The target was a bacterial glutaredoxin.

Target sequence: MDTTQQRIIDIVKNNNVVLFVKGTEQLPMCGFSSSAISILRACGVENIFTFNVEDENVRQGIREYSNFPTFPQLYVKGEFIGGSDIMVEMYENGELQKVLNA

Starting nanobody, numbered sequentially along its chain: QVQLQESGGGLVQTGGSLRLSCKASGRTSSIRYVAWSRQAPGKQREFVASINIKFDRTYYSGSVKGRFTVSRDNAKETVYLQMNDLKPEDSAVYYCAAYTLRRVRVRGGNPWYWGRGTQVTVSS

Co-folded model of the target and the binder:
Amino acid sequence: MDTTQQRIIDIVKNNNVVLFVKGTEQLPMCGFSSSAISILRACGVENIFTFNVEDENVRQGIREYSNFPTFPQLYVKGEFIGGSDIMVEMYENGELQKVLNA
Amino acid sequence: QVQLQESGGGLVQTGGSLRLSCKASGRTSSIRYVAWSRQAPGKQREFVASINIKFDRTYYSGSVKGRFTVSRDNAKETVYLQMNDLKPEDSAVYYCAAYTLRRVRVRGGNPWYWGRGTQVTVSS
């Protein structure tokens, strides 16, 4: 297991709600990432735990870890939940709220 | 639950083409993404390509971009991987996987379902 995979494991296992986003500090979260943050806030997550992944090697490691090609990526209690479109669907049907309410 | 069956693998010469199929059955309406991955002996499984079922949005790894194309047939519940300009380094077992949205849950994430794989061998 390489250092990148171990880093990803540590992040998702040590934080209850993790949202990986793709960008730099100069590119504010917009579009899909803004939707994901808004949904989490609507579900009562007061501290949004976002990790802005600037390193392409780390971004590629996250894609391989989840087998999911796009950002944002939501993890809850160490489990991959989905990206923004999945979060919208789960919010609309009530399932995201269930996952977040441990 | 979803079952996946890959087909279309085989032996092909360098520069040749193959088309892989991934047929889904079971609760296929729950499928949101289909991905292709591959694994060569002694190597880790690597992402190849994927398609978002709702929007037909595709993604490719850098090693296959421009050579491979993902498509789907809505009526047949089948996703294809068209592989052109094949190289010996493309030799691997190719797996399809479906990311599904769980309809009823108390806790936990959304599951992936994996096929058994199909061998692709590219000779010199």

All structures and outcomes here were computed, and none was measured by experiment.

## Mutant 1: positions 55 and 109

The predicted effect on affinity of changing phenylalanine 55 to aspartate and glycine 109 to arginine was beneficial. Position 55, in CDR2, had no lasting target contact before or after. In CDR3, Gly109's backbone hydrogen bond to target Glu79 gave way to a glancing arginine contact.

The gain may have come from CDR3 resettling: binder Tyr99 and Val104 now lay against target Ile81, and binder Leu101 against target Ile86. Meanwhile, binder Asn110 lost its hydrogen bond to the Ile81 backbone, and binder Arg105 left target Val99. Both substitutions entered the baseline.

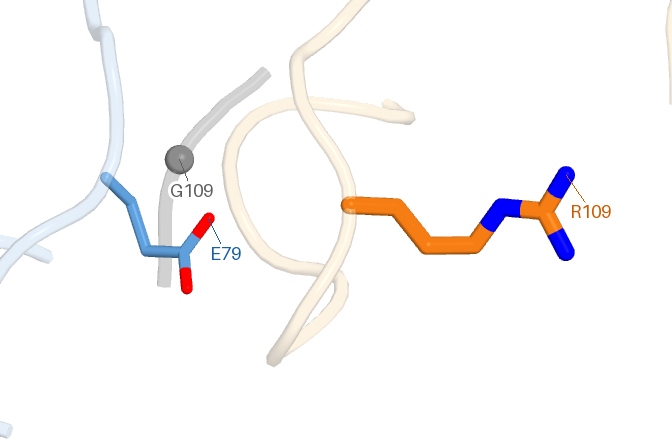
Glycine 109 to arginine near target Glu79, with the old binder laid onto the new pose, the old residue gray, the new one orange and target residues blue. In every panel, a dashed line is a polar contact in that particular model; the text counts only contacts that most of the models share.

## Mutant 2: positions 33, 35 and 99

Given tyrosine 33 to phenylalanine, alanine 35 to arginine and tyrosine 99 to phenylalanine, the binder was expected to bind far worse. No reliable complex emerged. In CDR1, Tyr33 had rested against target Phe68 and Ile86, and Ala35 had brushed target Asn67. Tyr99 had covered target Phe80, Ile81 and Ile86 and hydrogen-bonded to the Ile81 backbone. Either lost hydroxyl, or the bulky arginine, could have been responsible.

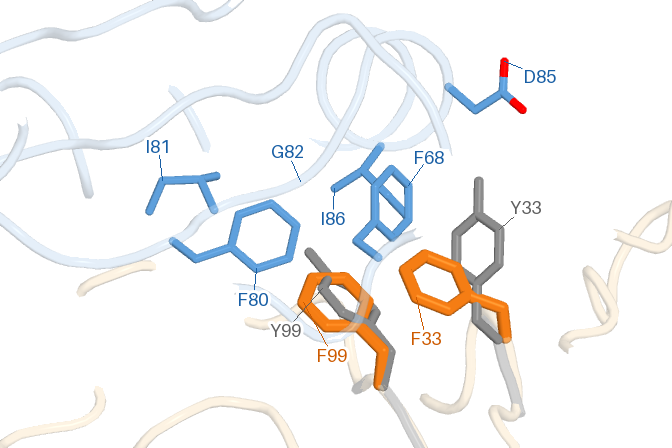
Tyrosines 33 and 99 to phenylalanine, laid onto the earlier design's pose, with target Phe68, Phe80, Ile81, Asp85 and Ile86.

## Mutant 3: position 59

Swapping tyrosine 59 to leucine left a weaker predicted binder. The CDR2 tyrosine had lain against Pro69 and Thr70 in a target loop, which leucine only grazed. Aromatic rings stack well on proline, and the shorter, branched side chain probably could not supply that surface. Binder Phe47 also lost a backbone hydrogen bond to target Glu64.

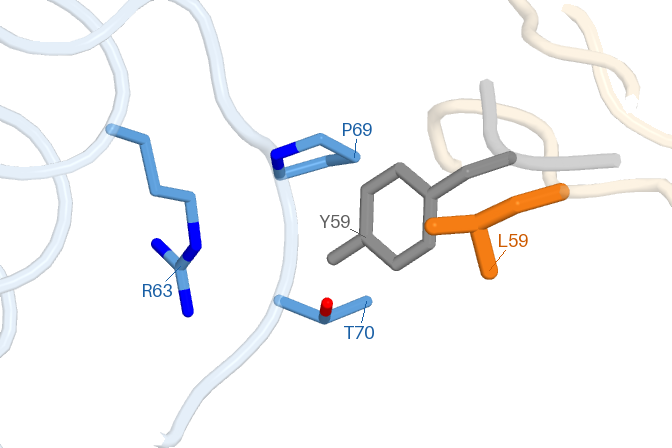
Tyrosine 59 to leucine, with target Arg63, Pro69 and Thr70.

## Mutant 4: positions 54, 101 and 110

Compared with the baseline, the binder carrying lysine 54 to tyrosine, leucine 101 to histidine and asparagine 110 to methionine showed a large loss of predicted affinity. It had no dependable binding arrangement. Lys54 in CDR2 and Asn110 had only skimmed target Glu89 and Glu79, respectively, whereas Leu101 had nestled against Ile86, Glu89 and Met90 on a target helix. A polar histidine on that largely hydrophobic patch was the likeliest cause, though it was not isolated.

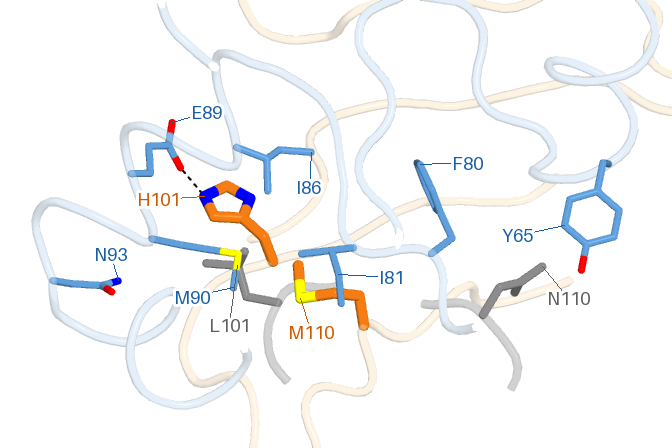
Leucine 101 to histidine and asparagine 110 to methionine, with target Phe80, Ile81, Ile86, Glu89 and Met90.

## Mutant 5: positions 50, 99 and 101

The computed effect on affinity of serine 50 to lysine, tyrosine 99 to phenylalanine and leucine 101 to tyrosine was strongly detrimental. The binder could not be placed with confidence. Ser50 in CDR2 had lightly touched target Pro69, so lysine may have crowded that loop. Tyrosine may likewise have fitted leucine's site poorly, and Phe99 lacked the hydroxyl for bonding to target Ile81.

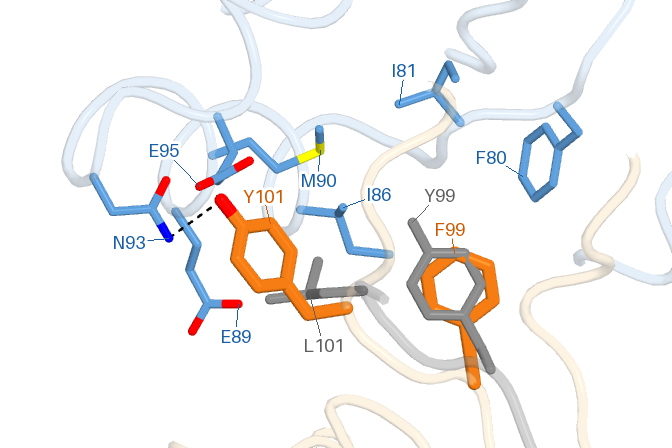
Tyrosine 99 to phenylalanine and leucine 101 to tyrosine, with target Phe80, Ile81, Ile86, Glu89 and Met90.

## Mutant 6: position 33

With tyrosine 33 to phenylalanine alone, the binder was predicted to bind far worse. Removing one hydroxyl left no credible complex, enough to account for mutant 2 as well. The baseline showed only Tyr33's packing against target Phe68 and Ile86, which phenylalanine should have been able to keep. In the starting design, however, Tyr33 had hydrogen-bonded to target Asp85, suggesting that this polar link mattered.

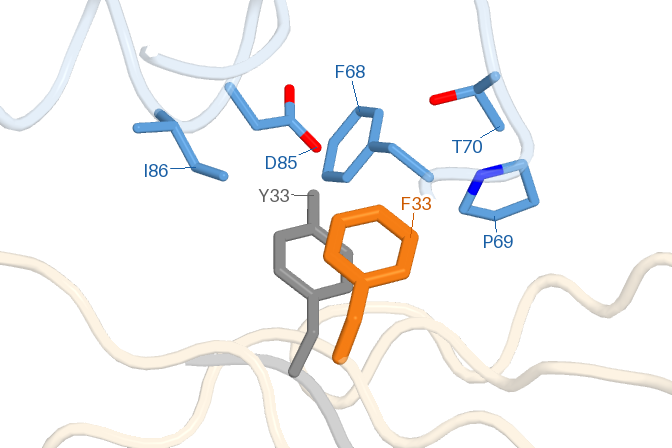
Tyrosine 33 to phenylalanine, with target Phe68, Pro69, Asp85 and Ile86.

## Mutant 7: positions 35 and 57

Swapping alanine 35 to serine and arginine 57 to tyrosine left predicted binding about level with the baseline. Ser35 turned a faint contact with target Asn67 into a hydrogen bond, while position 57 in CDR2 engaged nothing consistently either way. Elsewhere, binder Val104 left target Ile81 and binder Arg105 lost its salt bridge to target Glu95, perhaps cancelling the gain. Neither substitution was kept.

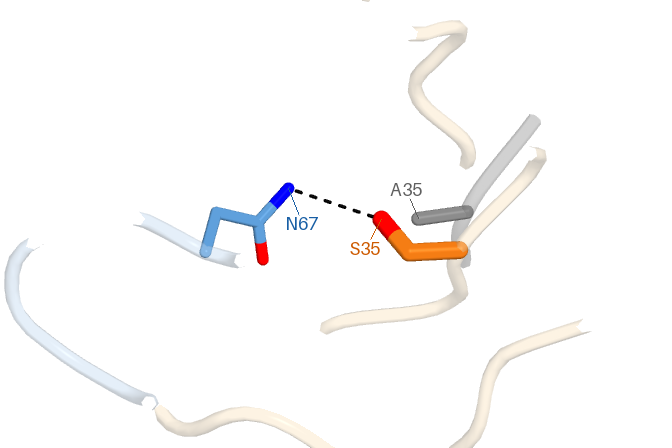
Alanine 35 to serine, with target Asn67.

## Mutant 8: position 101

Relative to the baseline, the binder carrying leucine 101 to isoleucine lost predicted affinity. Isoleucine still met target Glu89 and Met90 but no longer reached Ile86, and binder Tyr99 and Val104 both lost their packing with target Ile81. Since the two side chains are isomers, the site apparently depended on shape as well as hydrophobicity.

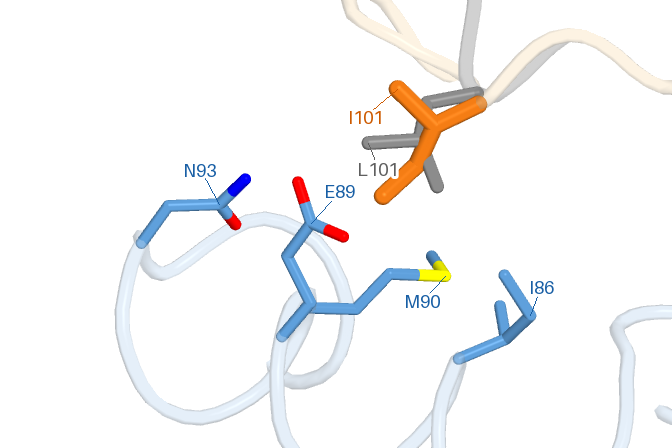
Leucine 101 to isoleucine, with target Ile86, Glu89, Met90 and Asn93.

## Mutant 9: positions 32 and 54

The expected effect on affinity of arginine 32 to lysine and lysine 54 to arginine was detrimental. In CDR1, Lys32 preserved the salt bridge to target Glu89 and the contact with Ile86, but lost arginine's packing against Glu89. Position 54 went from grazing Glu89 to no persistent contact. Both charges were conserved, so reduced contact around this glutamate was a plausible cause.

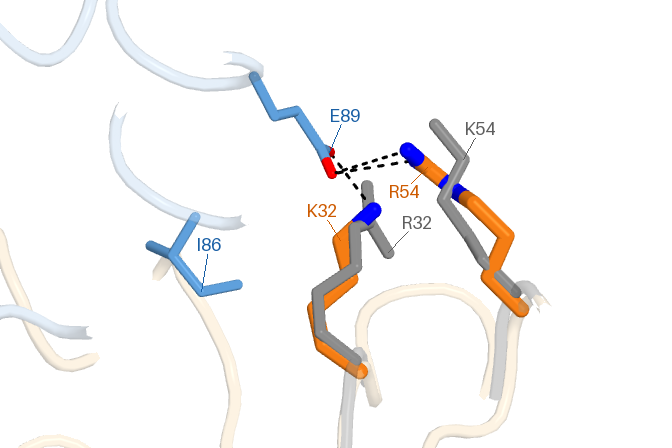
Arginine 32 to lysine and lysine 54 to arginine, with target Ile86 and Glu89.

## Mutant 10: positions 32, 99 and 111

Given arginine 32 to lysine, tyrosine 99 to phenylalanine and proline 111 to alanine, the binder was predicted to bind worse. Lys32 again lost packing against target Glu89. Phe99 stayed against target Phe80 and Ile86 but lost both packing and the hydrogen bond with Ile81. In CDR3, Ala111 gave up proline's contact with Phe80. Each substitution removed something, so none could take the blame alone.

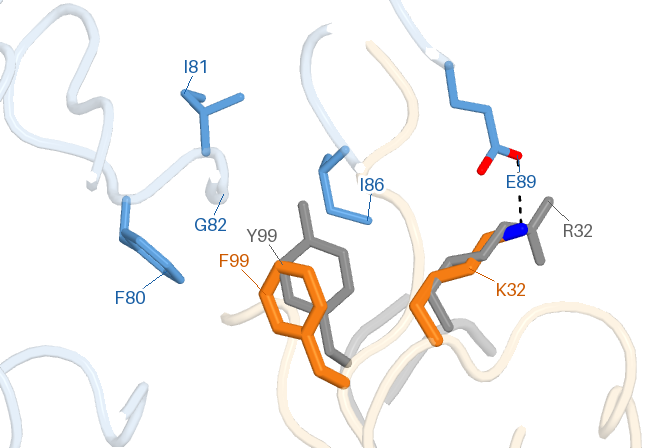
Tyrosine 99 to phenylalanine and arginine 32 to lysine, with target Phe80, Ile81, Ile86 and Glu89.

## Mutant 11: positions 59 and 108

Swapping tyrosine 59 to phenylalanine and glycine 108 to tyrosine produced a weaker binder in the model. Phe59 retained the contacts with target Pro69 and Thr70, while Tyr108 only brushed target Glu79, as glycine had, and Phe80. Binder Tyr99 lost packing with target Ile81, and the Arg105 salt bridge disappeared. Replacing a flexible glycine may have disturbed CDR3, although a role for the Tyr59 hydroxyl was not excluded.

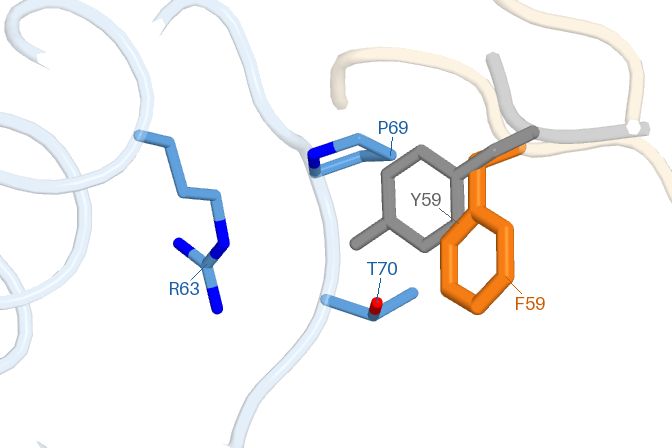
Tyrosine 59 to phenylalanine, with target Arg63, Pro69 and Thr70.

## Mutant 12: positions 99 and 111

Against the baseline, the binder carrying tyrosine 99 to phenylalanine and proline 111 to asparagine showed lower predicted affinity. Phe99 again lost its hold on target Ile81, and Asn111 traded proline's packing against target Phe80 for a slight touch on Ile81. Both changes probably loosened the grip on this target strand. Because a complex still formed with Phe99, that substitution alone seemed unlikely to explain mutant 5's collapse.

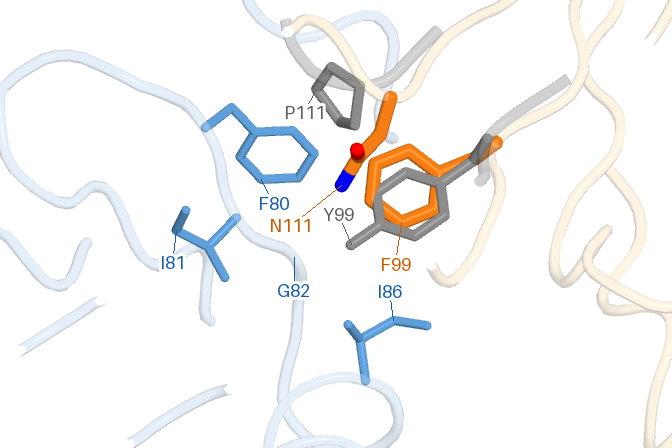
Tyrosine 99 to phenylalanine and proline 111 to asparagine, with target Phe80, Ile81, Gly82 and Ile86.

## Mutant 13: position 110

The modelled effect on affinity of asparagine 110 to glycine was beneficial. Asparagine had only skimmed target Glu79, and glycine skimmed Glu79 and Phe80, so contacts explained little. Dropping a side chain that had already lost its hydrogen bond may have let CDR3 settle more easily. This mutant became the baseline.

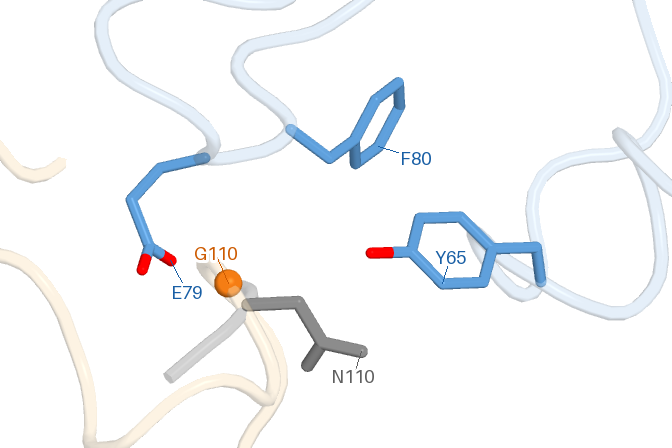
Asparagine 110 to glycine, with target Tyr65, Glu79 and Phe80.

## Mutant 14: position 112

With tryptophan 112 to leucine, the binder was expected to bind far worse. No trustworthy complex remained. This CDR3 tryptophan had hydrogen-bonded to the backbone of target Ser66 and leaned against Asn67. Leucine has neither the indole NH nor the broad ring, and probably removed an anchor.

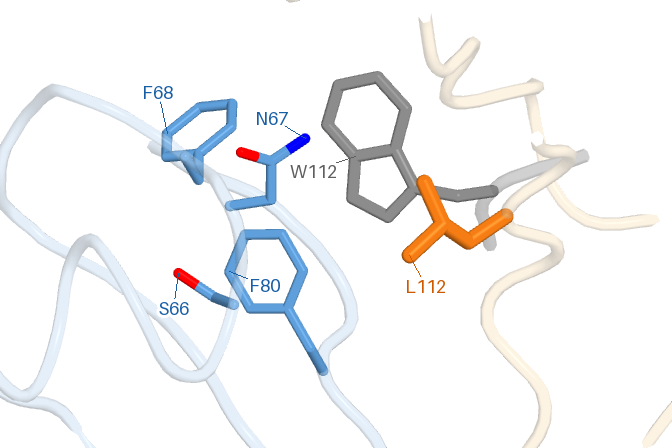
Tryptophan 112 to leucine, with target Ser66, Asn67, Phe68 and Phe80.

## Mutant 15: positions 101 and 105

Swapping leucine 101 to alanine and arginine 105 to methionine gave a much weaker predicted binder. Its position on the target was uncertain. Arg105 had no stable contact in this baseline, so suspicion fell mainly on Ala101, which was probably too small to cover target Ile86, Glu89 and Met90.

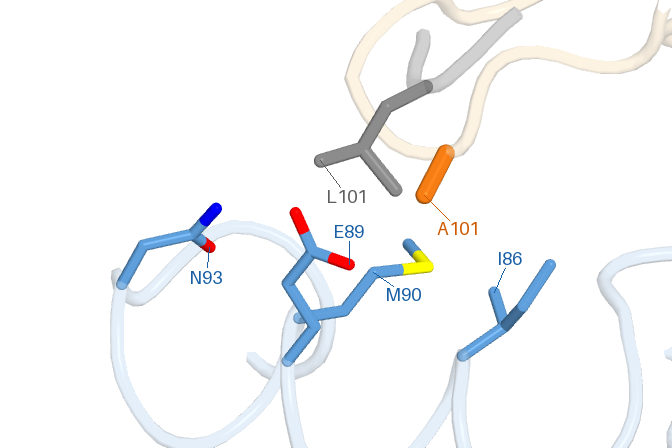
Leucine 101 to alanine, with target Ile86, Glu89, Met90 and Asn93.

## Mutant 16: positions 54, 100 and 106

Compared with the baseline, the binder carrying lysine 54 to arginine, threonine 100 to serine and valine 106 to isoleucine gained predicted affinity. Arg54 formed a salt bridge with target Glu89, where lysine had made no regular contact. In CDR3, position 100 stayed out of contact and Ile106 just reached target Glu79. The bridge was the likeliest contributor, but it had not formed alongside Lys32 in mutant 9, so it appeared to depend on context. All three substitutions joined the baseline.

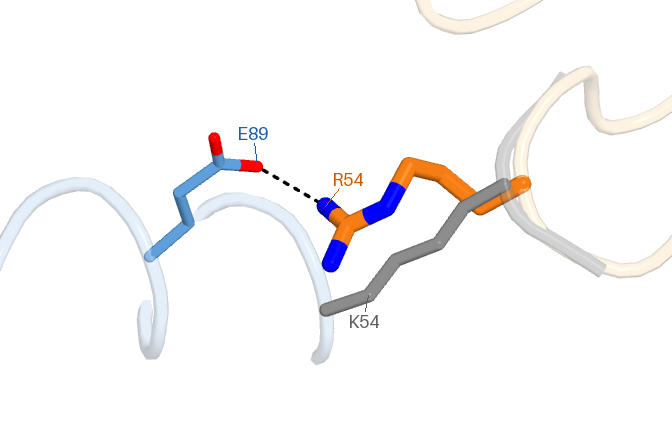
Lysine 54 to arginine, with target Glu89.

## Mutant 17: positions 33 and 111

The predicted effect on affinity of tyrosine 33 to proline and proline 111 to phenylalanine was severely detrimental. No convincing complex was found. In this baseline, Tyr33 had hydrogen-bonded to target Asp85 while contacting Phe68 and Ile86, and Pro111 had sat against target Phe80. Losing Tyr33 was probably sufficient, given mutant 6, though Phe111 may have added crowding.

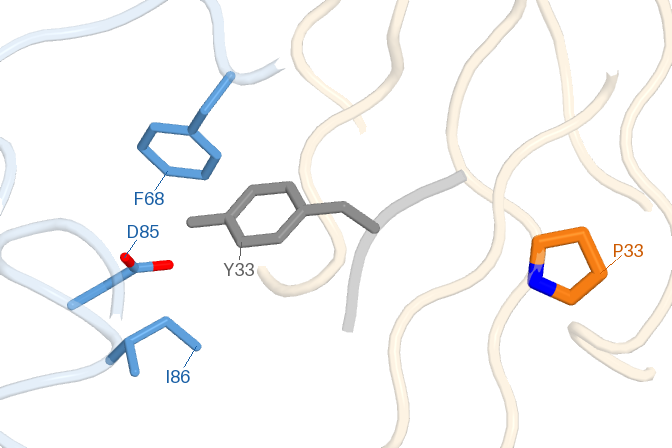
Tyrosine 33 to proline, laid onto the earlier design's pose, with target Phe68, Asp85 and Ile86.

## The final design and the target's preferences

Mutant 16 was the best design overall, with a confidently modelled interface and far better predicted binding than the start. It differed by Arg54, Asp55, Ser100, Ile106, Arg109 and Gly110.

Final sequence: QVQLQESGGGLVQTGGSLRLSCKASGRTSSIRYVAWSRQAPGKQREFVASINIRDDRTYYSGSVKGRFTVSRDNAKETVYLQMNDLKPEDSAVYYCAAYSLRRVRIRGRGPWYWGRGTQVTVSS

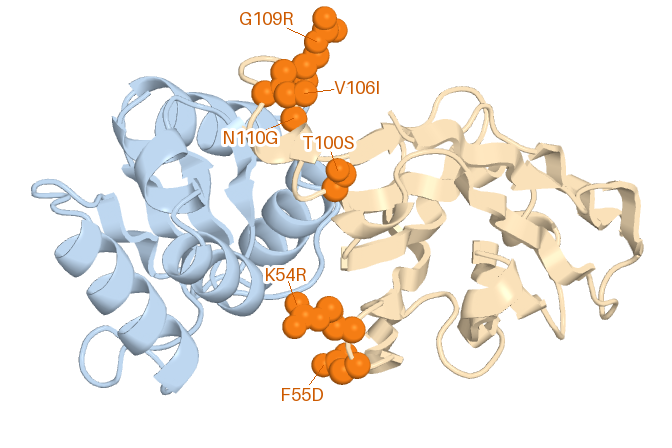
The whole final complex, with the target pale blue, the binder pale orange and side chains that differ from the start as orange spheres.

The predictions favored keeping the binder's central side chains. Single substitutions showed the value of Tyr33 with its hydroxyl near target Asp85, Trp112 at target Ser66 and Asn67, and leucine at 101 against the Ile86–Met90 helix. Position 59 appeared to need an aromatic ring over target Pro69. Tyr99 and Pro111, against target Phe80 and Ile81, also looked worth keeping, though neither was changed alone.

Around that core, the predictions favored arginines at binder positions 32 and 54, paired with target Glu89, and glycine at 110. They argued against removing anchoring hydroxyls, reshaping the side chain at 101, or assuming that a conservative substitution was harmless. Every predicted gain came from changing binder residues with little or no side-chain contact, while the core was left intact.